# Substitutions in a minibinder against a DUF6673 domain-containing protein

The surface that the binder covered on its target, a DUF6673 domain-containing protein from Dorea longicatena, was largely helical. Leucines and aromatic residues formed a nonpolar patch, bordered by threonines, amides and charged side chains. The binder was a three-helix miniprotein of 64 residues.

Target sequence: MKKIAVTILNQKLSADLLNPKVVKKYQTEIDKVTEKANDTEGKTDEEVIVNQCEAVIEMIDNIFGKGSAKKVLGEETDLLTCLQAYFELTTMYKNQVVPYMNKEIAKMKAGEK

Starting binder sequence: MERIEVIKKIINNLKSNGYEKEYILKPLKTPLIILKRIKSGDKDIKELEKIIEKVYKEVKKELQ

Predicted structure:
């Protein structure tokens, strides 16, 4: 299957983003980040921040492969960096994948009558 | 400061980019949950929370 490149925090990542299994994994990873955001009772502010950043790290690595989060977020990250990455990740299909797909479909129609 | 400004632009542009409104609410809700839970947030964190909540409420109202 063909890998599609997206840019997250100015870093290029690629995965088989039109594969239904990858789309399902992406949806699952988004839900896991939300679950972590809700799992904050009894925790300090520091624990909440660490847990949320770890959830975003796991999301990136699970979608794009091990080492991807280090490339995007750096060796050490912070809450605001992870929040920006999260916004870009949750909008990447609409902002980056769908436009690429529409361009590829237009090419196929022009070549296949 | 610079990252906060980038995030503000992303959030303000969500509504104008023609997203399906239900698809926008979830990306906004999760950051809002975390920002509200951080008790020691400085004024920049509090400002970001207000911006996200404003957009969240506007999108939610338009789904009515």
């Amino acid at each position: 299957m063909k890998k599609i490149a997206v840019t997250i925090l100015n870093q290029k990542l690629s995965a088989d983003l039109l594969n239904p299994k990858v789309v399902k994994k992406y949806q699952t990873e988004i839900d896991k980040v939300t679950e972590k955001a809700n799992d904050t009772e009894g925790k300090t502010d520091e624990e909440v921040i660490v847990n949320q950043c770890e959830a975003v790290i796991e999301m990136i690595d699970n979608i794009f492969g091990k080492g991807s989060a280090k490339k995007v977020l750096g060796e050490e990250t912070d809450l605001l960096t992870c929040l920006q990455a999260y916004f870009e990740l949750t909008t990447m299909y609409k902002n980056q994948v769908v436009p690429y797909m529409n361009k590829e479909i237009a090419k196929m129609k022009a070549g296949e009558k | 400061m610079e990252r906060i400004e980038v995030i503000k632009k992303i959030i303000n542009n969500l509504k104008s980019n023609g997203y399906e409104k239900e698809y926008i609410l979830k990306p906004l809700k999760t950051p809002l949950i975390i920002l509200k839970r951080i008790k020691s947030g400085d004024k920049d964190i509090k400002e970001l929370e207000k911006i996200i909540e404003k957009v969240y409420k506007e999108v939610k109202k338009e789904l009515q």

At the outset, the binder's first helix lay against target Leu80, Gln84 and Phe87. Its second helix crossed target Tyr86 and Ala37, and the following loop reached target Asp45.

All structures and binding effects described here came from computation, not experiment. Each design was built from and compared with the best one so far, called the working design, and its substitutions were kept only if it improved on it.

## Design 1: Ile10→Gln and Pro27→Leu

Together, Ile10→Gln and Pro27→Leu were predicted to stabilize binding. Gln10, in the first helix, kept the isoleucine's contact with target Phe87 but lost that with Gln84. Leu27, in the second helix, rested against target Thr90 as proline had, and added a backbone hydrogen bond to target Tyr86. Unlike proline, leucine has a backbone NH, which may have helped, although neither substitution was tested alone. This became the working design.

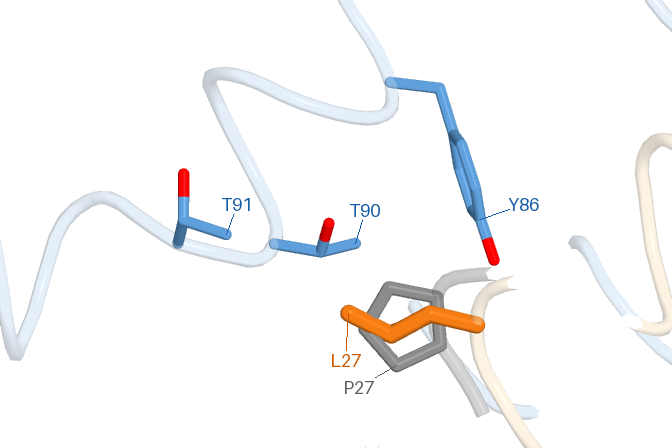
Pro27→Leu is shown with the old side chain in gray, the new one in orange, and target Tyr86, Thr90 and Thr91 in blue. These views use one predicted model apiece and draw its polar contacts as dashes; the text goes by what most predictions agree on, which may be fewer bonds.

## Design 2: Arg37→Gln

The complex bearing Arg37→Gln was predicted to be about as tight as that of the working design. At the end of the second helix, arginine had formed a salt bridge with target Asp45, hydrogen-bonded to the backbone of target Thr40 and Lys43, and touched Val48. Glutamine merely lay against Thr40. The polar network apparently contributed little overall, perhaps because water competes well for such groups.

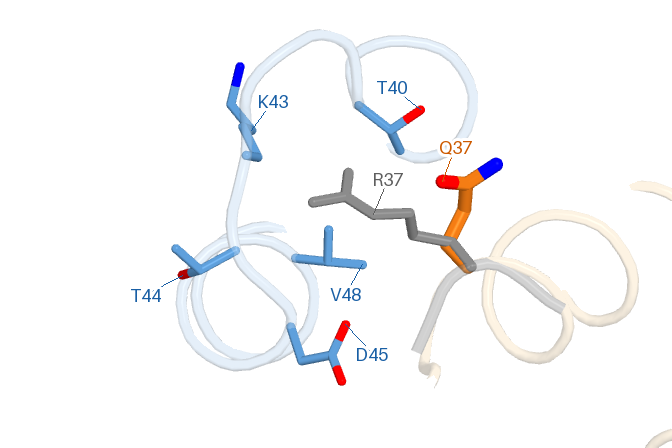
Arg37→Gln is shown with target Thr40, Lys43, Thr44, Asp45 and Val48.

## Design 3: Ile38→Met

When Ile38→Met was introduced, predicted affinity fell. In the loop after the second helix, isoleucine had nestled against target Asp45 and Ile49. Methionine met target Leu79 instead, and binder Arg37 lost contact with target Val48. Both side chains are nonpolar, so the compact, branched shape of isoleucine probably suited this site better than a long, flexible one.

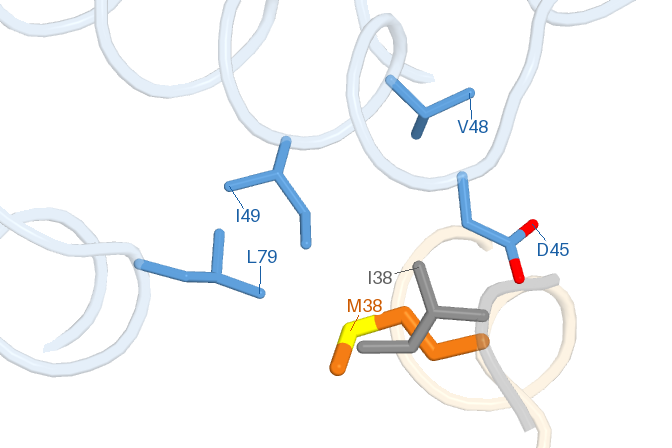
Ile38→Met is shown with target Asp45, Val48, Ile49 and Leu79.

## Design 4: Ile33→Tyr

With Ile33→Tyr, computed affinity held roughly steady. Isoleucine, in the second helix, had only grazed target Ala37 and Asn38. Tyrosine lay against both and reached target Thr40, to which it hydrogen-bonded. These additions brought no clear benefit, suggesting a peripheral position with room for a ring but little need of one.

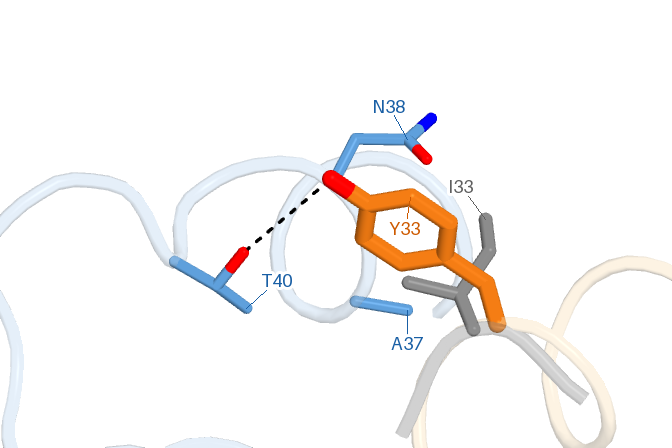
Ile33→Tyr is shown with target Ala37, Asn38 and Thr40.

## Design 5: Gln10→Arg and Leu27→Ser

The variant with Gln10→Arg and Leu27→Ser was predicted to lose much of its affinity. Arg10 stayed against target Phe87 and gained a salt bridge with target Glu88. Ser27, however, only brushed target Tyr86, Phe87 and Thr90, giving up leucine's close contact and backbone hydrogen bond. Binder Arg3 also lost its hydrogen bond to target Gln84. Removing nonpolar bulk at position 27 was a plausible cause, though the arginine may have shared responsibility.

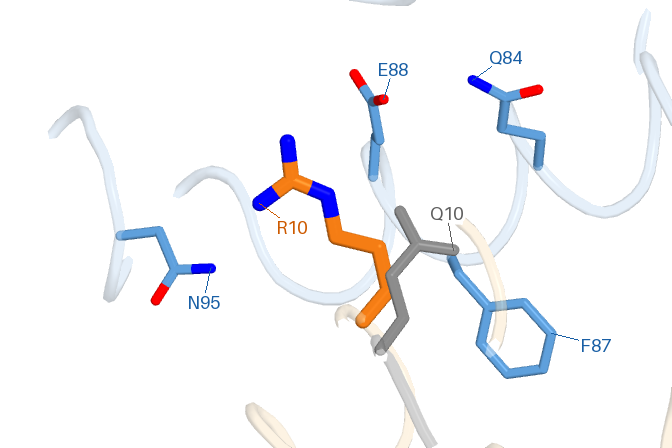
Gln10→Arg is shown with target Gln84, Phe87, Glu88 and Asn95.

## Design 6: Ile34→Val

In silico, Ile34→Val raised affinity for the target. Isoleucine, in the second helix, had sat among target Ala37, Val48, Gln52 and Leu79. Valine, one carbon smaller, kept all these partners except Val48. Nearby, binder Thr30 gained contact with target Val33 and binder Pro31 with target Tyr86, while a few other contacts lapsed. The smaller branched side chain may have let the helix settle more comfortably. Val34 entered the working design.

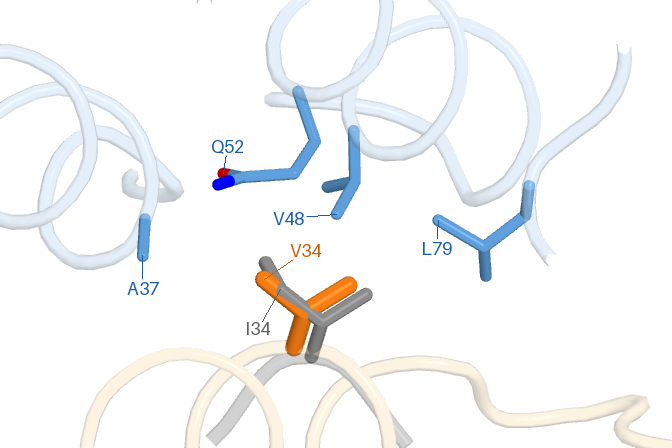
Ile34→Val is shown with target Ala37, Val48, Gln52 and Leu79.

## Design 7: Pro31→Gln

Pro31→Gln was predicted to destabilize binding severely. Proline had pressed its ring against target Leu83 and Tyr86 from the middle of the second helix. With glutamine, the binder could not be placed reliably, so the new contacts were unknown. A longer, polar side chain probably fitted this nonpolar site poorly, and removing proline may also have reshaped the helix.

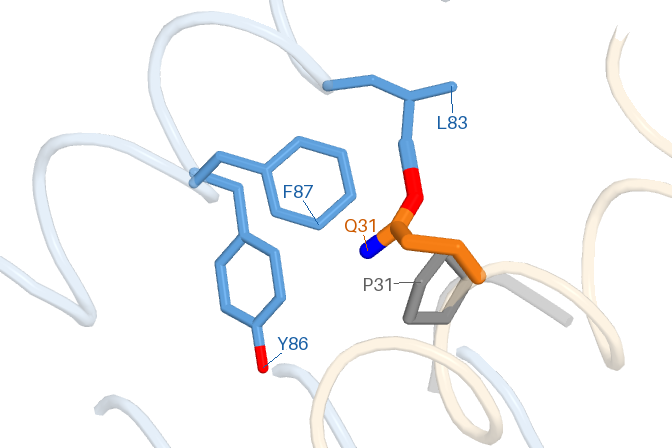
Pro31→Gln is shown with target Leu83, Tyr86 and Phe87.

## Design 8: Ile33→Val and Arg37→Gln

The complex bearing Ile33→Val and Arg37→Gln was modelled as essentially no different in strength from that of the working design. Val33 only skimmed target Ala37 and Asn38, which isoleucine had contacted in the working design. Gln37 stayed against target Thr40 and Val48 without arginine's salt bridge or hydrogen bonds. Both positions again appeared tolerant.

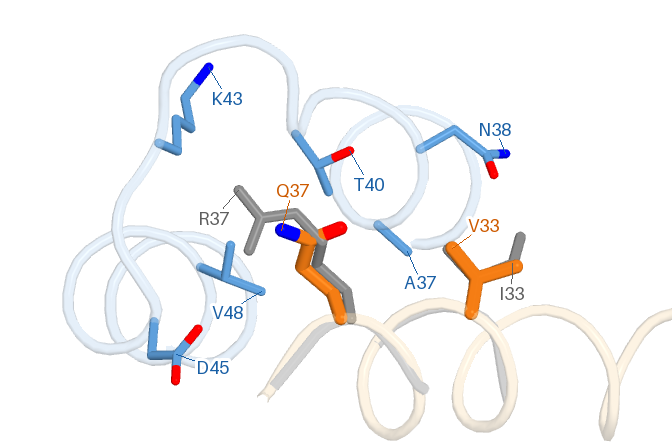
Arg37→Gln and Ile33→Val are shown with target Ala37, Asn38, Thr40, Lys43, Asp45 and Val48.

## Design 9: Gln10→Lys and Leu28→Thr

When Gln10→Lys and Leu28→Thr were introduced, predicted affinity fell sharply. Both original residues had touched target Phe87. Lys10 met target Glu88 instead, and Thr28, in the second helix, made no lasting contact. The binder shifted, and its residues 27, 30 and 31 lost interactions with target Tyr86. Uncovering the Phe87 ring from two sides probably unsettled the interface.

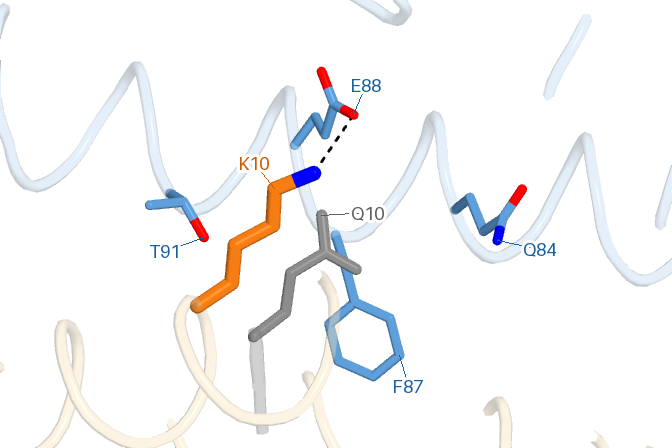
Gln10→Lys is shown with target Gln84, Phe87, Glu88 and Thr91.

## Design 10: Ile4→Trp

As a result of Ile4→Trp, computed affinity decreased. Neither isoleucine nor tryptophan made a persistent target contact from this position early in the first helix, so the contacts did not explain the decline. The bulky ring may have been awkward for the binder's own fold.

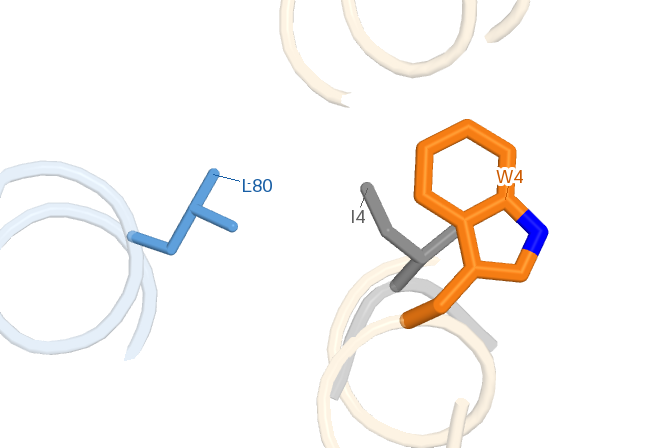
Ile4→Trp is shown with target Leu80.

## Design 11: Ile11→Arg and Leu14→Ala

The variant with Ile11→Arg and Leu14→Ala suffered a large predicted loss of affinity. In the first helix, Ile11 had rested against target Phe87, while Leu14 lightly touched Phe87 and Thr91. No dependable model of the new complex emerged. Placing a charge beside the aromatic ring, shrinking the neighboring leucine, or both, could have disrupted this nonpolar cluster.

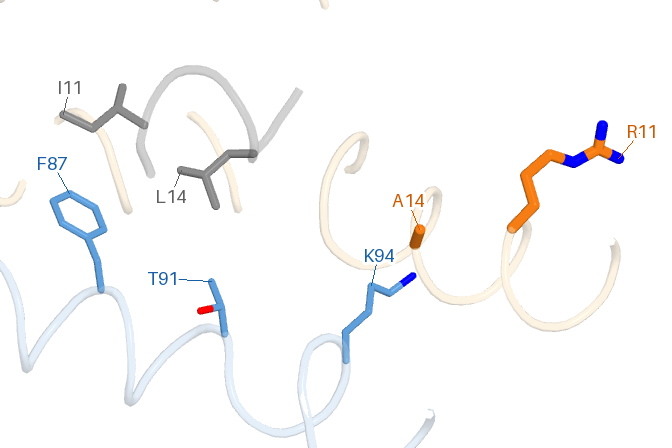
Ile11→Arg and Leu14→Ala are shown with target Phe87, Thr91 and Lys94, with the variant laid onto the earlier design's pose.

## Design 12: Ile11→Tyr and Tyr19→Asp

In silico, Ile11→Tyr with Tyr19→Asp greatly lowered affinity. Tyr11 kept contact with target Phe87, although binder Ile7 lost it. In the loop after the first helix, Tyr19 had lain against target Thr91 and Lys94, hydrogen-bonding to the Thr91 backbone and to Asn95. Asp19 scarcely reached Lys94 despite its complementary charge. Loss of the ring at position 19 or crowding at position 11 could have been responsible.

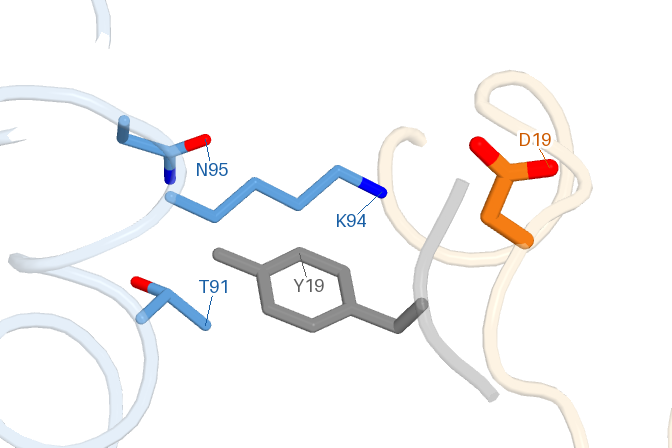
Tyr19→Asp is shown with target Thr91, Lys94 and Asn95.

## Design 13: Ile4→Val and Tyr19→Phe

The combination of Ile4→Val and Tyr19→Phe was predicted to stabilize binding. Val4 lightly touched target Leu80, where isoleucine had made no regular contact, and binder Arg3 regained contact with target Thr81. Phe19 remained against target Thr91 and Lys94 but lacked both of tyrosine's hydrogen bonds. The ring thus seemed more useful than the hydroxyl, though the gain could not be assigned to either substitution. Both joined the working design.

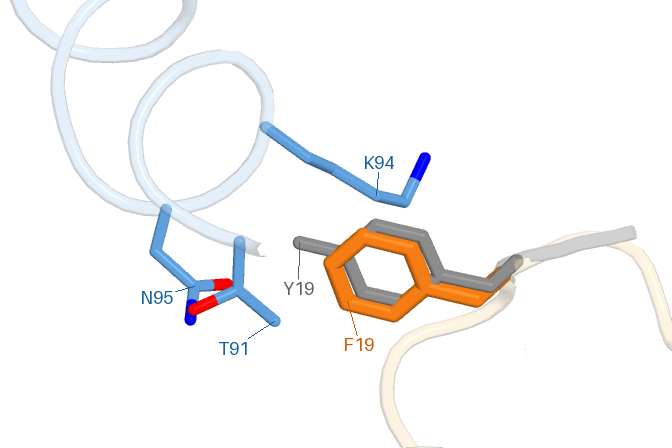
Tyr19→Phe is shown with target Thr91, Lys94 and Asn95.

## Design 14: Lys26→Pro and Leu48→Gln

The complex bearing Lys26→Pro and Leu48→Gln was predicted to be far looser than that of the working design. Proline removed the second helix's salt bridge to target Asp31. In the third helix, Leu48 had only grazed target Leu80 and Leu83, whereas glutamine met target Asp78 and Leu80 and hydrogen-bonded to the backbone of Leu79 and Leu80. The binder shifted, and its Arg3, Val6 and Ile7 each lost a contact. The new bonds apparently did not compensate for the disturbance.

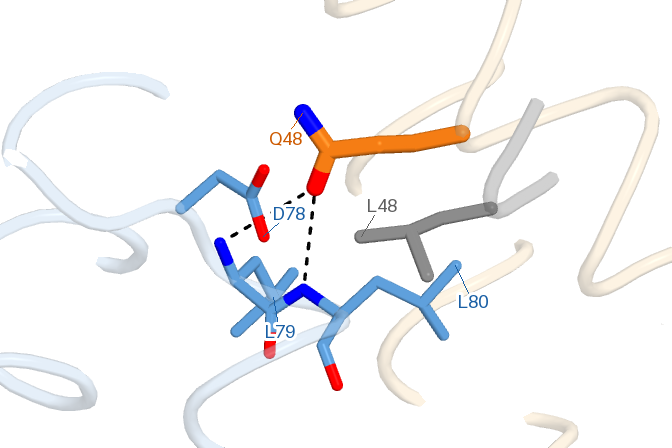
Leu48→Gln is shown with target Asp78, Leu79 and Leu80, with the old binder laid onto the new pose.

## Design 15: Leu28→Ser and Leu35→Ala

When Leu28→Ser and Leu35→Ala were introduced, predicted affinity dropped steeply. Leu28 had leaned on target Phe87, and Leu35, further along the second helix, had brushed target Leu79. The variant's placement was too uncertain to reveal new contacts. As in design 9, a small polar residue at position 28 accompanied a large loss, suggesting a need for nonpolar bulk, although each case included another substitution.

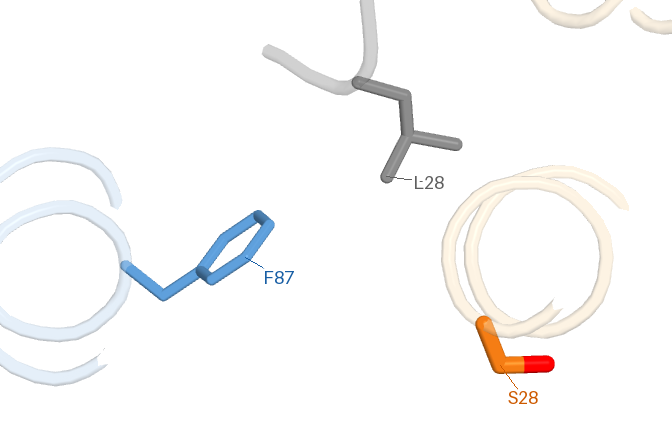
Leu28→Ser is shown with target Phe87, with the variant laid onto the earlier design's pose.

## Design 16: Phe19→Arg and Leu27→Asn

As a result of Phe19→Arg and Leu27→Asn, computed affinity decreased markedly. Arg19 abandoned the ring's contacts with target Thr91 and Lys94, perhaps repelled by the lysine. Asn27 retained both the backbone hydrogen bond to target Tyr86 and the contact with Thr90. The missing ring was the most visible defect, but the greater polarity at position 27 may also have been costly.

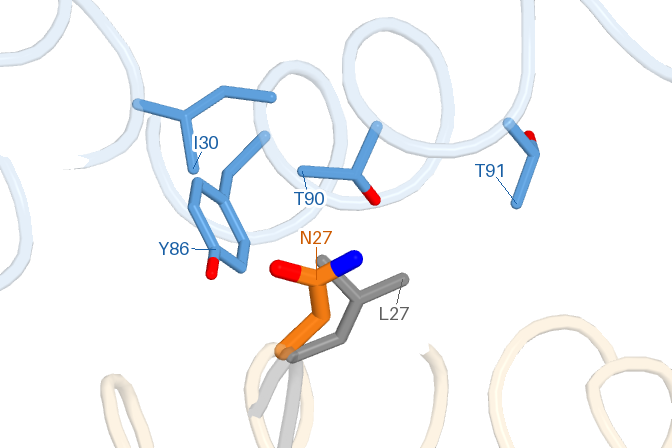
Leu27→Asn is shown with target Ile30, Tyr86, Thr90 and Thr91.

## Design 17: Ile11→Leu and Leu27→Asp

The variant with Ile11→Leu and Leu27→Asp was predicted to lose a great deal of affinity. Leu11 still met target Phe87. Asp27 preserved leucine's interactions with target Tyr86 and Thr90 and added a salt bridge to target Lys94, while binder Tyr23 lost its hydrogen bond to the Thr90 backbone. Stripping water from a carboxylate may have cost more than the bridge returned. That reading fitted the other polar replacements at position 27, though Leu11 could not be excluded.

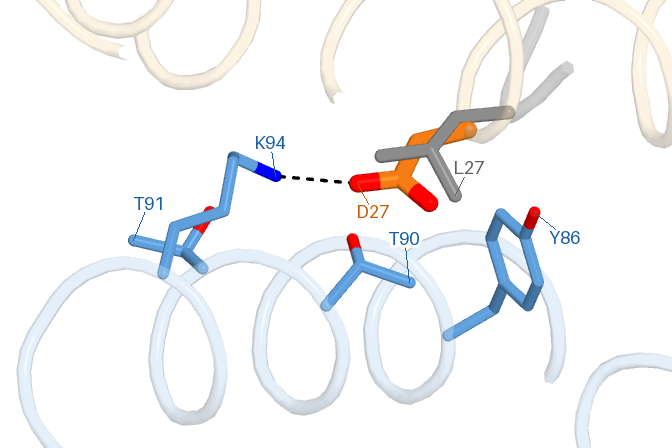
Leu27→Asp is shown with target Tyr86, Thr90, Thr91 and Lys94.

## Design 18: Ile11→Val and Arg37→Tyr

In silico, Ile11→Val with Arg37→Tyr left affinity about the same. Valine preserved isoleucine's branched, nonpolar contact with target Phe87. Tyr37 lost the salt bridge to target Asp45, but kept the hydrogen bonds to the target Thr40 and Lys43 backbone and lay against those residues and Val48. Once more, position 37 seemed not to require a charge.

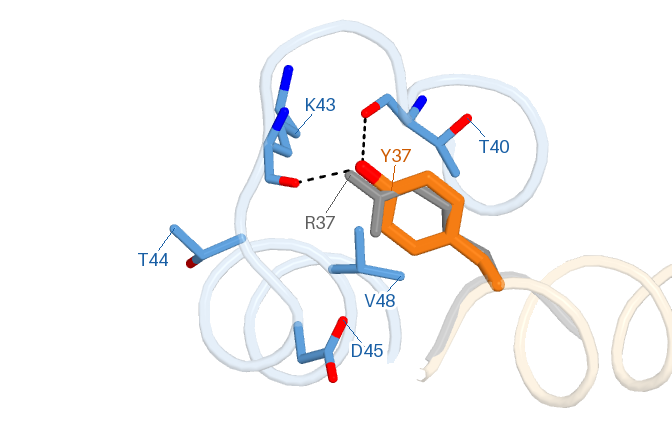
Arg37→Tyr is shown with target Thr40, Lys43, Thr44, Asp45 and Val48.

## Design 19: Gly18→Tyr and Leu48→Trp

Together, Gly18→Tyr and Leu48→Trp were predicted to be strongly destabilizing for binding. Tyr18 lay against target Lys94, which glycine had hardly reached, and made a backbone hydrogen bond to it. Trp48 turned leucine's glancing contacts into fuller ones with target Leu80, Leu83 and Gln84. Meanwhile, binder Arg3 and Val6 lost interactions with Gln84. Tryptophan may have crowded the first helix, or the loop may have needed glycine's flexibility.

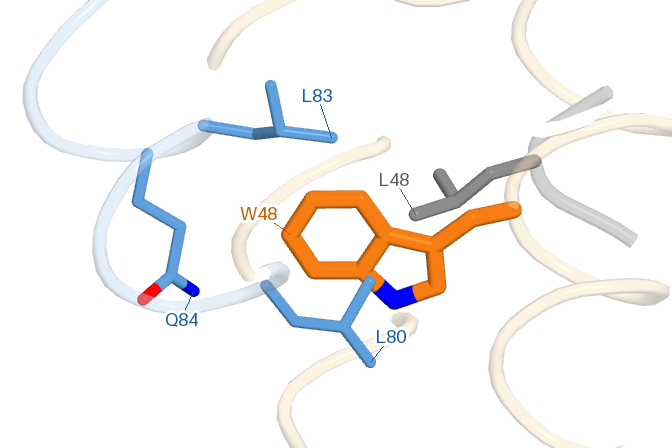
Leu48→Trp is shown with target Leu80, Leu83 and Gln84.

## The final design and what the target favors

Design 13 was the best overall, carrying Ile4→Val, Ile10→Gln, Tyr19→Phe, Pro27→Leu and Ile34→Val. It was predicted to bind far better than the starting design, and its interface was modelled with confidence.

Final binder sequence: MERVEVIKKQINNLKSNGFEKEYILKLLKTPLIVLKRIKSGDKDIKELEKIIEKVYKEVKKELQ

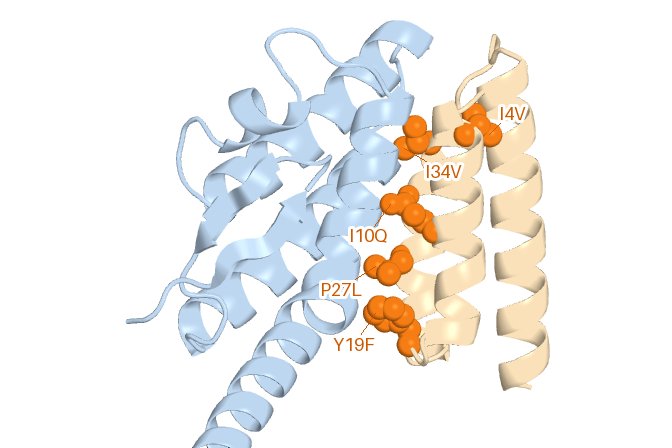
The whole final complex is shown with the target in pale blue, the binder in pale orange, and the side chains that differ from the start as orange spheres.

The predictions favored a closely fitted, mostly nonpolar center. Target Phe87 was surrounded by binder Ile7, Gln10, Ile11, Leu28 and Pro31, with the proline also meeting target Leu83 and Tyr86. Around this center, they favored leucine at binder position 27 against target Thr90, an aromatic ring at 19 against target Thr91 and Lys94, valine at 34 near target Leu79, and isoleucine at 38 against target Ile49. The evidence was most direct at positions 31, 34 and 38, where single substitutions were tested.

Polar contacts lined the edges. Binder Arg3 hydrogen-bonded to target Thr81 and Gln84, binder Lys26 paired with target Asp31, and the backbone of binder Lys39 and Ser40 engaged target Asp45, though none was tested in isolation. Binder positions 33 and 37 accepted varied side chains with little predicted effect.

The predictions disfavored glutamine at binder position 31, methionine at 38 and tryptophan at 4. From paired substitutions, they also argued against polar residues at 27 or 28, charges at 10, 11 or 19, and replacing Leu48. Added salt bridges and hydrogen bonds did not reliably improve predicted binding, and the better designs were those that kept the nonpolar patch covered with side chains of suitable size and shape.